Worked problems on a minibinder against an ArsR family transcriptional regulator

The target is an ArsR family transcriptional regulator from Pseudomonadota.

Target sequence: MVFSGDAAPPLRTGPRDPALRKARICYDHLAGEMGVRLFERMVQDRWLADDLSITTRGTAKLAEIGLSLADLPPSNRPMCRACLDWSQRRQHLAGRLGQAVLDRMLAQTWARRMPNSRVISFTPEGERRFNAWVG
Starting design, an 80-residue minibinder: MSELEEIKRYFGEEHVRRALERIERRIKRGKVKDLDGAYETGFHQAYRVMVEAGKKSERLFYMLARYLQVEAERMYKKYQ

Structure prediction before any mutation:
């Protein structure tokens, strides 16, 4: 393909909807501003080691929201993965843990998955709890 | 050299091929609900290729991302 004289197709960098940019489901995990903020805190405060293994501090932080690693269903998936967020172009948490954390937030009704949408909608109380937990 | 040939040489043809297969599989399974979903899928798969191939070039990453987004859009429309 030749691009001389014509612009290459533009890169699409995130959804236009502010709600989708704030918090959305990507595959099975939390993406958007909230997802990036969670992952960056996990790395910055050593909930995850440099190799993305879960530290003792991380295990304790997950227990605060009632998440025990021993109770996760068996899986061949990596426990933790870093994924580049389409809208923020920073990393968010994926893997078994990414799925488990999102499932836990939904189960605790901090947020809900909107019908016919990828939006993850936090309630005001849910957002307060997320903020208190993540910091 | 074409952009596609440059992408394949840099990232490895097999990595690019696997990315296209993963995009198509997600679309066929109904996991992609709209065009924004297709664009996100293409972007995500470009990142996965960069990580798996152990590459770091931002320019080549965005070239791959654009290519995979175009292909994701085409596949999404094909299966509608």
């Amino acid at each position: 393909m030749v691009f001389s004289g014509d612009a290459a197709p533009p890169l699409r960098t995130g959804p236009r909807d502010p709600a989708l940019r704030k918090a959305r489901i990507c595959y099975d995990h939390l993406a958007g501003e909230m997802g990036v903020r969670l992952f960056e805190r996990m790395v910055q405060d050593r909930w995850l080691a440099d190799d993305l293994s879960i530290t003792t501090r991380g295990t304790a932080k997950l227990a605060e929201i009632g998440l025990s690693l021993a109770d996760l269903p068996p899986s061949n998936r990596p426990m933790c993965r870093a994924c580049l967020d389409w809208s923020q172009r920073r990393q968010h948490l994926a893997g078994r843990l990414g799925q488990a954390v999102l499932d836990r937030m939904l189960a605790q009704t901090w947020a809900r998955r909107m019908p016919n949408s990828r939006v993850i909608s936090f309630t005001p109380e849910g957002e307060r709890r997320f903020n208190a937990w993540v910091g | 050299m074409s952009e596609l040939e440059e992408i394949k040489r840099y990232f490895g043809e097999e990595h690019v091929r696997r990315a296209l297969e993963r995009i198509e599989r997600r679309i066929k399974r109904g996991k992609v609900k709209d065009l924004d979903g297709a664009y996100e899928t293409g972007f995500h798969q470009a990142y996965r290729v960069m990580v798996e191939a152990g590459k770091k070039s931002e320019r080549l990453f965005y070239m791959l991302a654009r290519y995979l987004q175009v292909e994701a859009e085409r596949m999404y429309k094909k299966y509608q």

No binding was measured for anything below: the structures and the outcomes alike are computed predictions.

Problem 1. The incumbent, meaning the best design so far, is at first the starting design. Its Tyr47, on helix 3, packs against the target's Cys83 and Leu84 and hydrogen-bonds to Gln91. Is Tyr47Trp harmful or helpful to the complex with the target?

Solution. Helpful, by prediction, so Tyr47Trp is carried forward. Trp47 keeps Cys83 and Leu84 and exchanges the Gln91 hydrogen bond for one to the backbone of Ala82. Binder Gln45 also gains a hydrogen bond to Tyr27. The larger aromatic surface probably suits this patch.

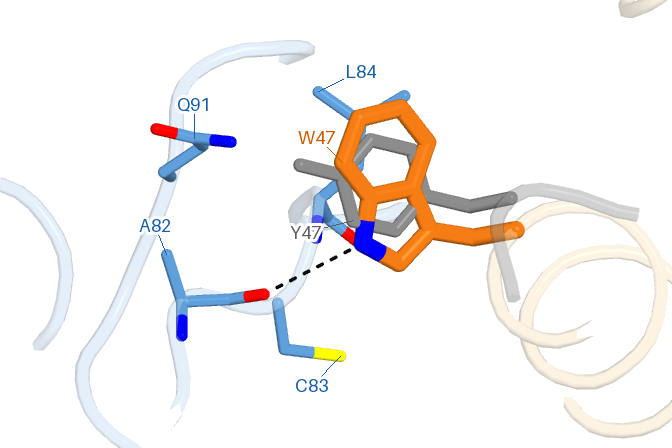
Close-up of Tyr47Trp, with the old side chain in gray, the new one in orange and target residues Ala82, Cys83, Leu84 and Gln91 in blue. Throughout, dashed lines are the polar contacts of just the one model drawn; the text follows the consensus of the predictions, so the two can differ.

Problem 2. Phe43, also on helix 3, packs against the target's Leu11, Leu84 and Trp86. Is the Phe43Met variant worse at binding than the incumbent?

Solution. Yes, far worse in the prediction, and the incumbent stands. The model settles on no reliable placement for this variant, so its new contacts cannot be read. Methionine is greasy too, so the likely loss is the aromatic ring.

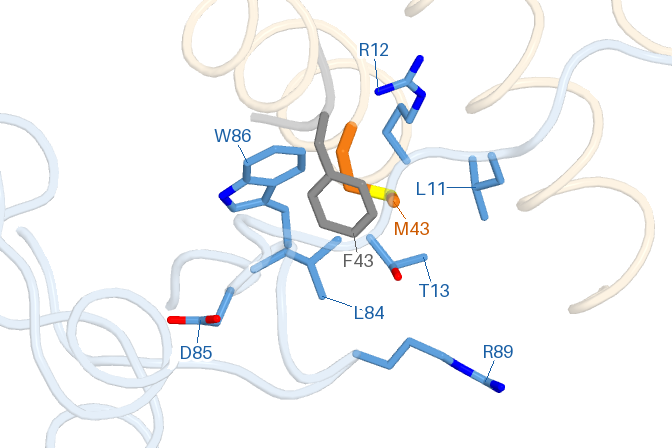
Close-up of Phe43Met, with target residues including Leu11, Leu84, Trp86 and Arg89.

Problem 3. Glu40, on helix 3, forms salt bridges with the target's Arg24 and Arg118 and packs on Cys26 and Trp86. Report the expected binding outcome of Glu40Arg relative to the incumbent.

Solution. Likely severely impaired, so the mutation is dropped. The variant has no dependable modelled pose. The probable reason is charge: arginine would put a positive group where two target arginines had a negative partner.

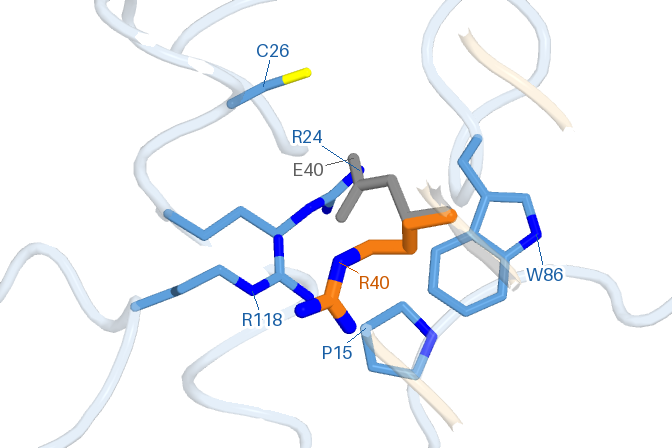
Close-up of Glu40Arg, the variant laid onto the earlier design's pose, with target residues including Arg24, Cys26, Trp86 and Arg118.

Problem 4. Tyr67, on helix 4, has no lasting contact with the target. Hypothetically, would Tyr67Phe make this binder worse at binding the target or better?

Solution. Neither, by prediction; the two are about level, and the incumbent is kept. Phe67 finds no lasting contact either, which probably explains the small effect. Elsewhere, binder Tyr39 loses a hydrogen bond to Arg12, with no evident cost.

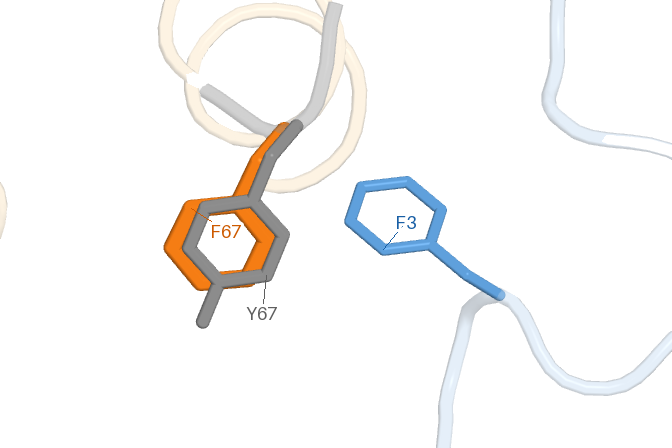
Close-up of Tyr67Phe, with target residue Phe3.

Problem 5. Glu40Arg returns, now joined by Tyr67Arg. In the incumbent, Glu40 bridges to the target's Arg24 and Arg118 and packs on Cys26 and Trp86, while Tyr67 makes no lasting contact. Is binding lost with Glu40Arg/Tyr67Arg?

Solution. Yes, predicted binding declines sharply, and the incumbent remains. Neither new side chain can be placed with confidence. Glu40Arg alone does as badly, so the reversed charge is probably enough to account for this result, which says little about Tyr67Arg.

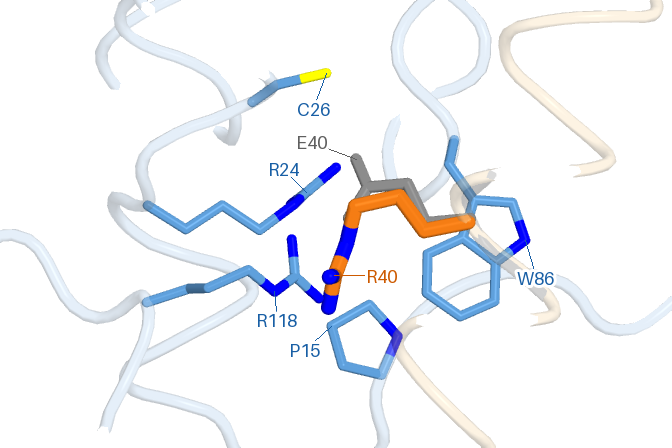
Close-up of Glu40Arg in the double variant, laid onto the earlier design's pose, with target residues including Arg24, Cys26, Trp86 and Arg118.

Problem 6. Phe43 still packs on the target's Leu11, Leu84 and Trp86. How is the thermodynamic favourability of binding affected by Phe43Glu?

Solution. It goes down, and by a large margin in the prediction; the incumbent stays. Glu43 does form salt bridges with Arg24 and Arg118, and it contacts Trp86, but the binder shifts and both leucine contacts go. So do Gln45's bond to Tyr27, Arg66's contact with Pro10 and Gln69's bond to the backbone of Arg12. A charged side chain is probably a poor substitute for an aromatic one beside leucines.

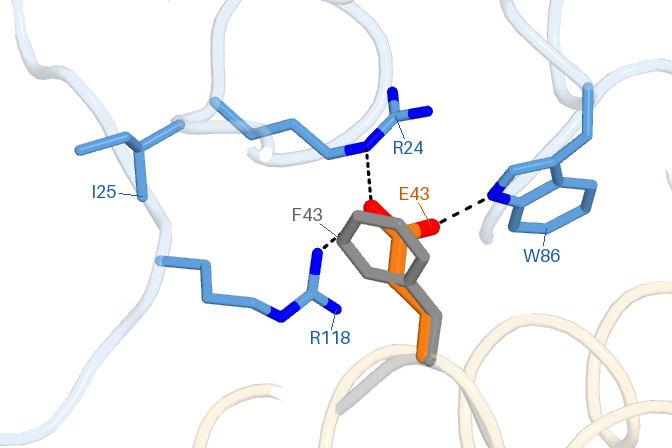
Close-up of Phe43Glu, the old binder laid onto the new pose, with target residues Arg24, Ile25, Trp86 and Arg118.

Problem 7. Glu3, on helix 1, only grazes the target's Ala8, and Arg66, on helix 4, packs on Pro10 and Leu11. Is Glu3Gln/Arg66Leu harmful or helpful to the complex with the target?

Solution. Harmful, by prediction, and not adopted. Gln3 has no lasting contact, and Leu66 keeps Leu11 but not Pro10. The shorter, uncharged leucine may reach less of the target, though the pair does not show which mutation does the damage.

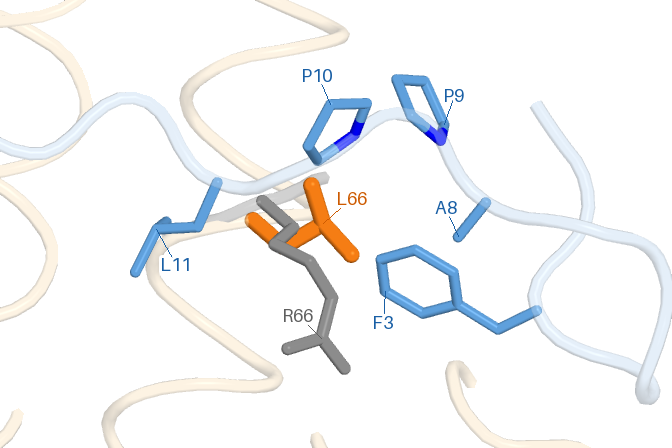
Close-up of Arg66Leu, with target residues including Phe3, Ala8, Pro10 and Leu11.

Problem 8. Leu4, on helix 1, has no lasting contact with the target. Is the Leu4Val variant worse at binding than the incumbent?

Solution. No, they are predicted to be comparable, and the incumbent is retained. Val4 makes no lasting contact either. One small greasy side chain replaces another, so little change is to be expected.

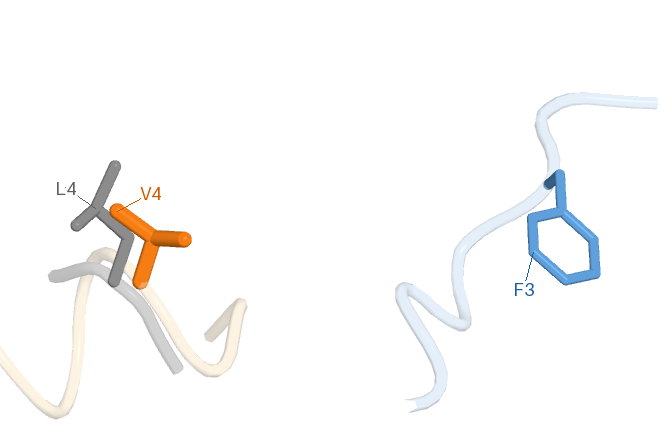
Close-up of Leu4Val, with target residue Phe3.

Problem 9. Gly37, on helix 3, comes only marginally close to the target's Arg118. Report the expected binding outcome of Gly37Asp relative to the incumbent.

Solution. Likely improved, so Gly37Asp joins the incumbent. Asp37 packs on Arg118 and forms a salt bridge with it. Glycine has no side chain to offer; a polar one that reaches the arginine, here with opposite charge, is the probable source of the gain.

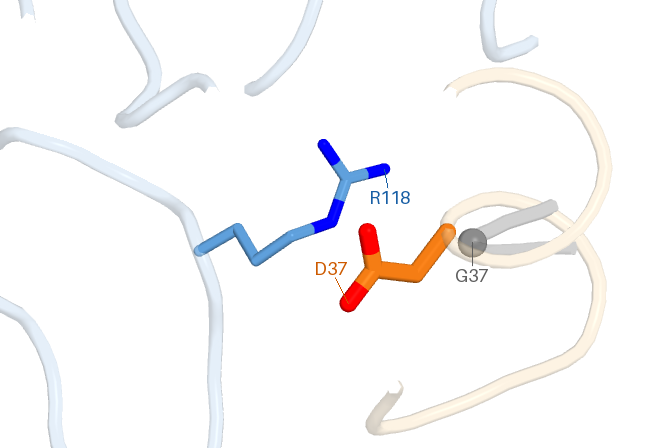
Close-up of Gly37Asp, with target residue Arg118.

Problem 10. Lys33, in the loop before helix 3, has no lasting contact, and Tyr62, on helix 4, packs on the target's Leu11. Hypothetically, would Lys33Ile/Tyr62Asp make this binder worse at binding the target or better?

Solution. Better, by prediction, and both mutations are carried forward. Ile33 packs on Ser117 and Arg118. Asp62 gives up Leu11 for a salt bridge with Arg89, which also gains a salt bridge from binder Glu58 and a contact from Phe43. Acidic groups around an arginine make chemical sense, but the pair leaves each mutation's share unknown.

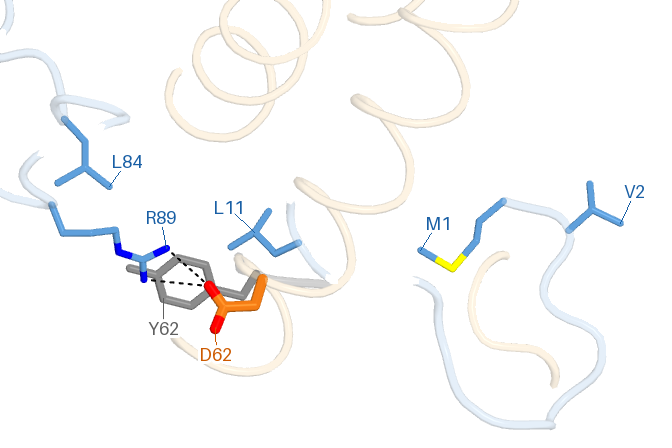
Close-up of Tyr62Asp, with target residues including Leu11, Leu84 and Arg89.

Problem 11. Asp37 pairs with the target's Arg118, and Glu40 bridges to Arg24 and Arg118 while packing on Cys26 and Trp86. Is binding lost with Asp37Asn/Glu40Tyr?

Solution. Yes, predicted binding falls heavily, and the incumbent is unchanged. No trustworthy pose emerges. Both mutations remove a negative charge facing arginines, a likely reason for the loss, but their effects cannot be separated here.

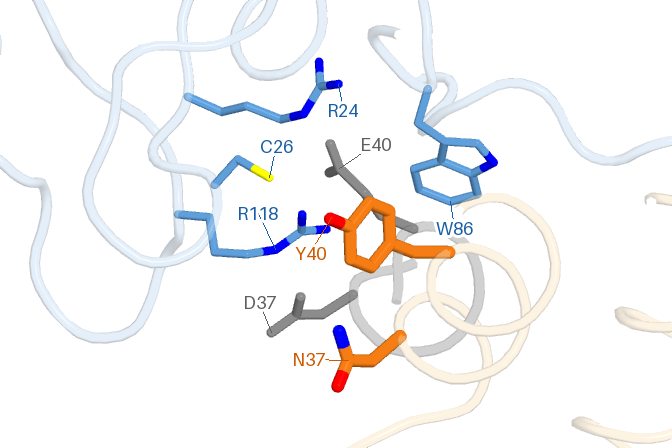
Close-up of Asp37Asn/Glu40Tyr, with target residues Arg24, Cys26, Trp86 and Arg118.

Problem 12. Arg9, on helix 1, makes no lasting contact with the target. How is the thermodynamic favourability of binding affected by Arg9Glu?

Solution. It is essentially unaffected in the prediction, and the incumbent stays. Glu9 makes no lasting contact either, so even a reversed charge probably has little to act on here.

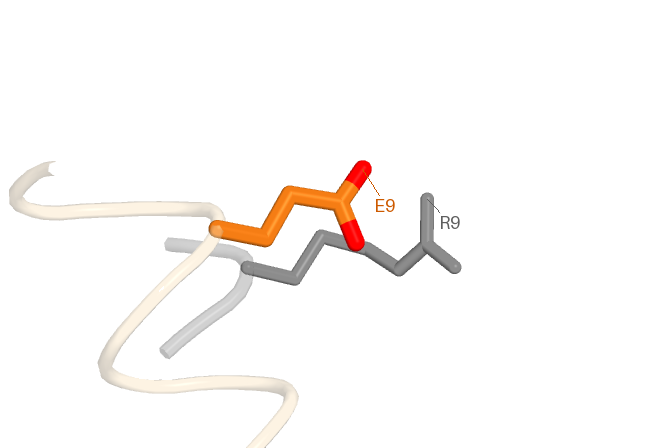
Close-up of Arg9Glu, where no target residue is close enough to be drawn.

Problem 13. Leu4 has no lasting contact, while Asp37 packs on and bridges to the target's Arg118. Is Leu4Phe/Asp37Trp harmful or helpful to the complex with the target?

Solution. Harmful, and strongly so by prediction; neither mutation is kept. Phe4 gains no lasting contact. Trp37 still packs on Arg118 but cannot form the salt bridge, and Phe43's contact with Arg89 and Gln45's bond to Tyr27 disappear. A bulky aromatic at 37 may disturb its surroundings, though the pair does not prove it.

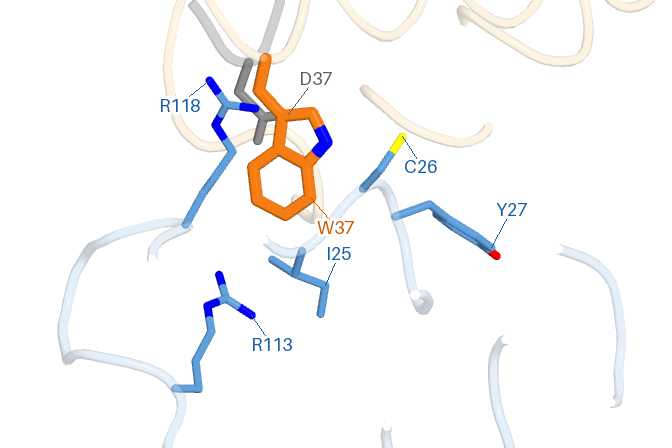
Close-up of Asp37Trp, with target residues including Cys26, Tyr27, Arg113 and Arg118.

Problem 14. Asp37 again starts with its contact and salt bridge to the target's Arg118, and Tyr67 with no lasting contact. Is the Asp37Gln/Tyr67Met variant worse at binding than the incumbent?

Solution. No, they are predicted to be comparable, and the incumbent holds. Gln37 still packs on Arg118 without the salt bridge, and Met67 touches nothing lastingly. A polar side chain that reaches Arg118 may be nearly enough at 37, unless Tyr67Met hides a small loss.

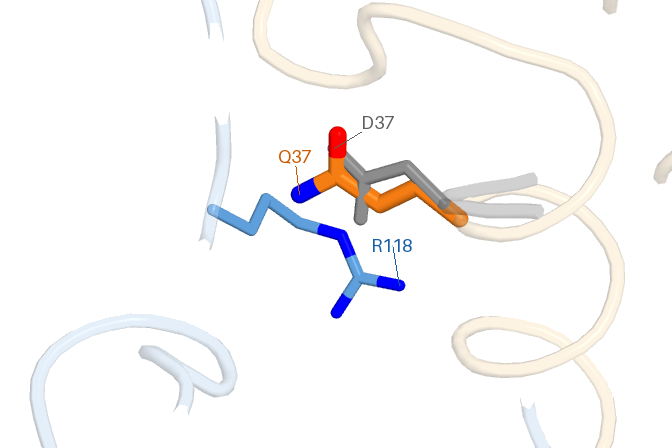
Close-up of Asp37Gln, with target residue Arg118.

Problem 15. Phe43 now packs on the target's Leu11, Leu84, Trp86 and Arg89. Report the expected binding outcome of Phe43Leu relative to the incumbent.

Solution. Likely greatly impaired, so phenylalanine stays. Leu43 keeps Leu84 and Trp86 but loses Leu11 and Arg89. Leucine is greasy but smaller and has no ring, which probably leaves this spot poorly filled.

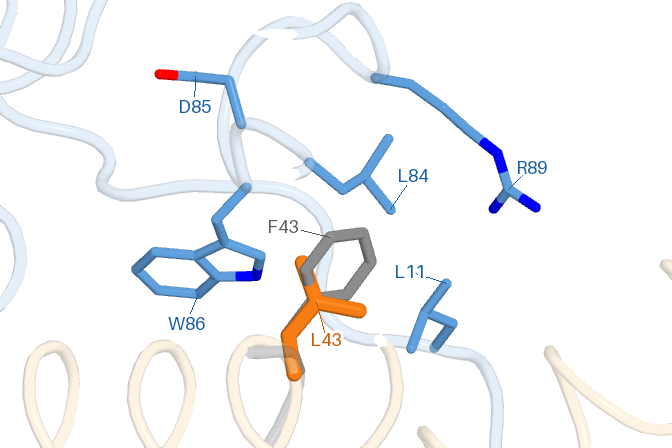
Close-up of Phe43Leu, with target residues including Leu11, Leu84, Trp86 and Arg89.

Problem 16. Arg66 packs on the target's Pro10 and Leu11 and hydrogen-bonds to the backbone of Pro9. Hypothetically, would Arg66Lys make this binder worse at binding the target or better?

Solution. Neither, by prediction; it is about level, and arginine is retained. Lys66 packs on Phe3 and Leu11 instead. Asp62 gains Leu11 and Tyr67 gains Phe3, while Phe43 loses Arg89. Lysine is also long and positively charged, which probably explains the tolerance.

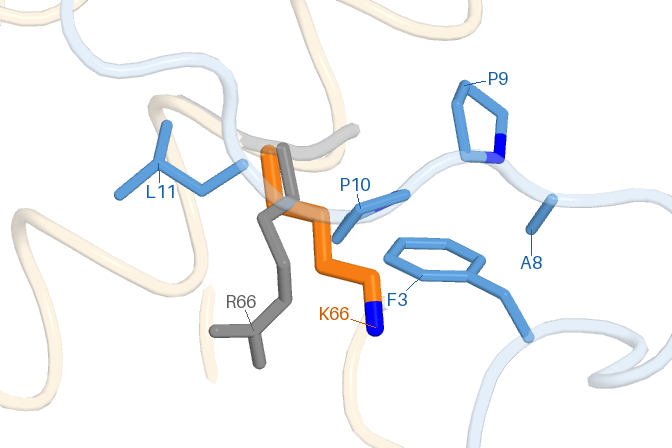
Close-up of Arg66Lys, with target residues including Phe3, Pro9, Pro10 and Leu11.

Problem 17. His44, on helix 3, packs on the target's Tyr27, and Tyr67 has no lasting contact. Is binding lost with His44Asn/Tyr67Arg?

Solution. No, it is predicted to be gained, and both mutations enter the incumbent. Asn44 still packs on Tyr27. Arg67 packs on Phe3 and Ala8 and hydrogen-bonds to the backbone of Ser4, Gly5 and Asp6, while Glu40 loses Cys26. The long, polar arginine is the likelier contributor, though the two were not tested apart.

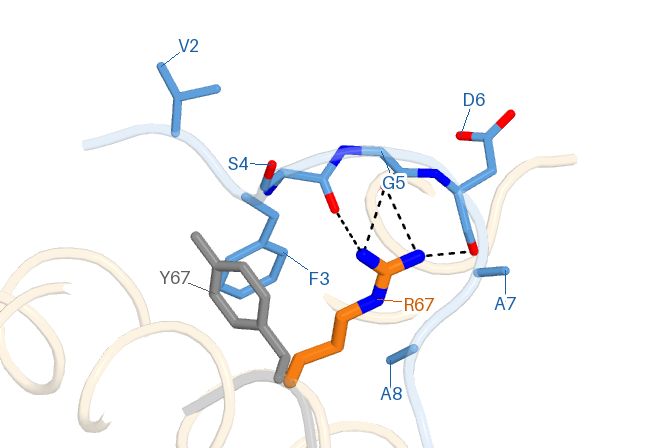
Close-up of Tyr67Arg, with target residues including Phe3, Ser4, Gly5, Asp6 and Ala8.

Problem 18. Phe43 packs on the target's Leu11, Leu84, Trp86 and Arg89, and Glu58, on helix 4, forms a salt bridge with Arg89. How is the thermodynamic favourability of binding affected by Phe43Leu/Glu58Ile?

Solution. It goes down steeply in the prediction, and the incumbent survives. Leu43 keeps all but Arg89; Ile58 has no lasting contact, and Asp62 loses its own bridge to Arg89. Gln69 gains Leu11. Phe43Leu alone was already far worse, so the missing ring probably accounts for much of this, and the cost of Glu58Ile stays unknown.

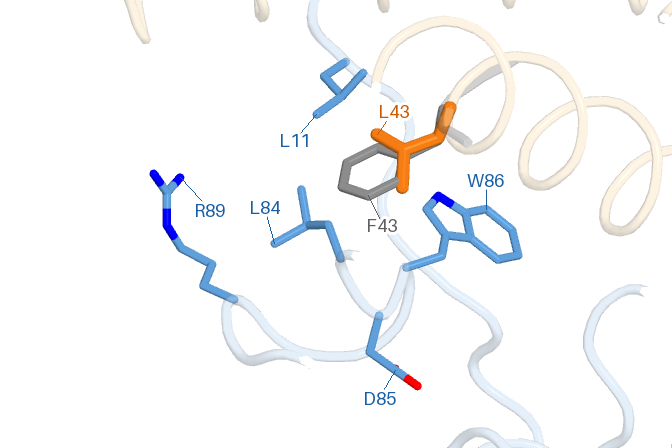
Close-up of Phe43Leu in the double variant, with target residues including Leu11, Leu84, Trp86 and Arg89.

Problem 19. Lys8, on helix 1, has no lasting contact with the target. Is Lys8Tyr harmful or helpful to the complex with the target?

Solution. Neither; it is predicted to be roughly neutral, and lysine stays. Tyr8 makes only a glancing contact with Val2, probably too little to matter.

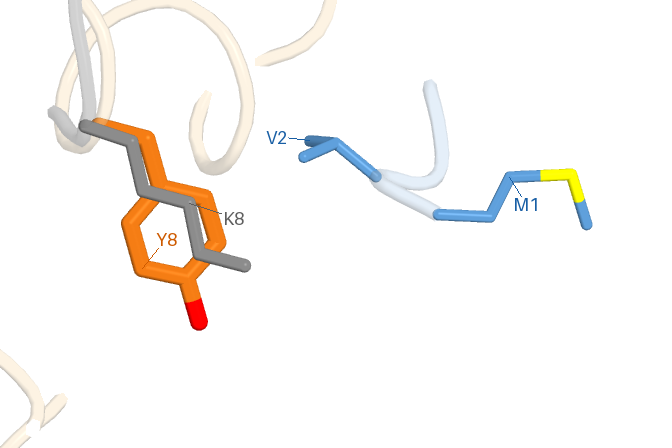
Close-up of Lys8Tyr, with target residues Met1 and Val2.

The best design overall is therefore the incumbent from Problem 17, which carries Lys33Ile/Gly37Asp/His44Asn/Tyr47Trp/Tyr62Asp/Tyr67Arg. It is predicted to bind far better than the starting design.

Final design: MSELEEIKRYFGEEHVRRALERIERRIKRGKVIDLDDAYETGFNQAWRVMVEAGKKSERLFDMLARRLQVEAERMYKKYQ

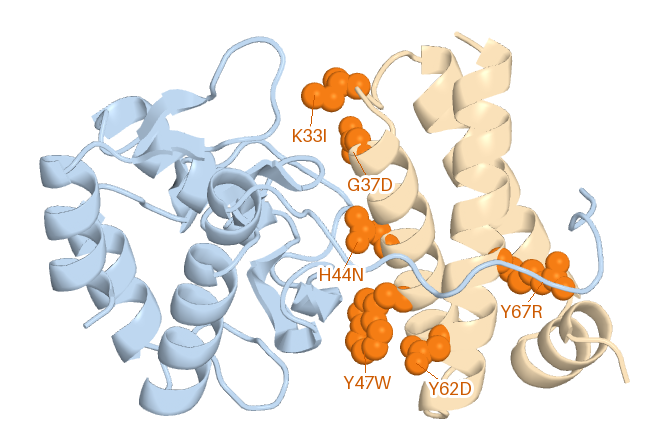
The whole final complex, with the target in pale blue, the binder in pale orange and the side chains that differ from the start as orange spheres.

What does this target want from a binder? The predictions favor a helix 3 that presents both an aromatic ring and negative charge. Position 43 needs phenylalanine against Leu11, Leu84 and Trp86: methionine, leucine and glutamate all fare far worse. Position 40 needs glutamate facing Arg24 and Arg118; arginine is to be avoided, and tyrosine did badly alongside Asp37Asn. Position 47 favors tryptophan over tyrosine against Cys83 and Leu84.

At 37, a polar side chain that reaches Arg118 is favored over glycine. Aspartate is the clear case, glutamine looks tolerable, and tryptophan is suspect, though it was tried only alongside Leu4Phe. Around Arg89, acids at 58 and 62 look suitable, and isoleucine at 33 adds contact with Ser117 and Arg118, but none of these three was tested alone.

On helix 4, position 66 accepts arginine or lysine, while leucine appeared only in a weaker pair. Arginine at 67 offers many contacts to the target's first residues, from Phe3 to Ala8, and its gain came together with asparagine at 44. Changes at positions 4, 8 and 9 on helix 1 did little when made alone, so the predictions favor spending effort on helices 3 and 4.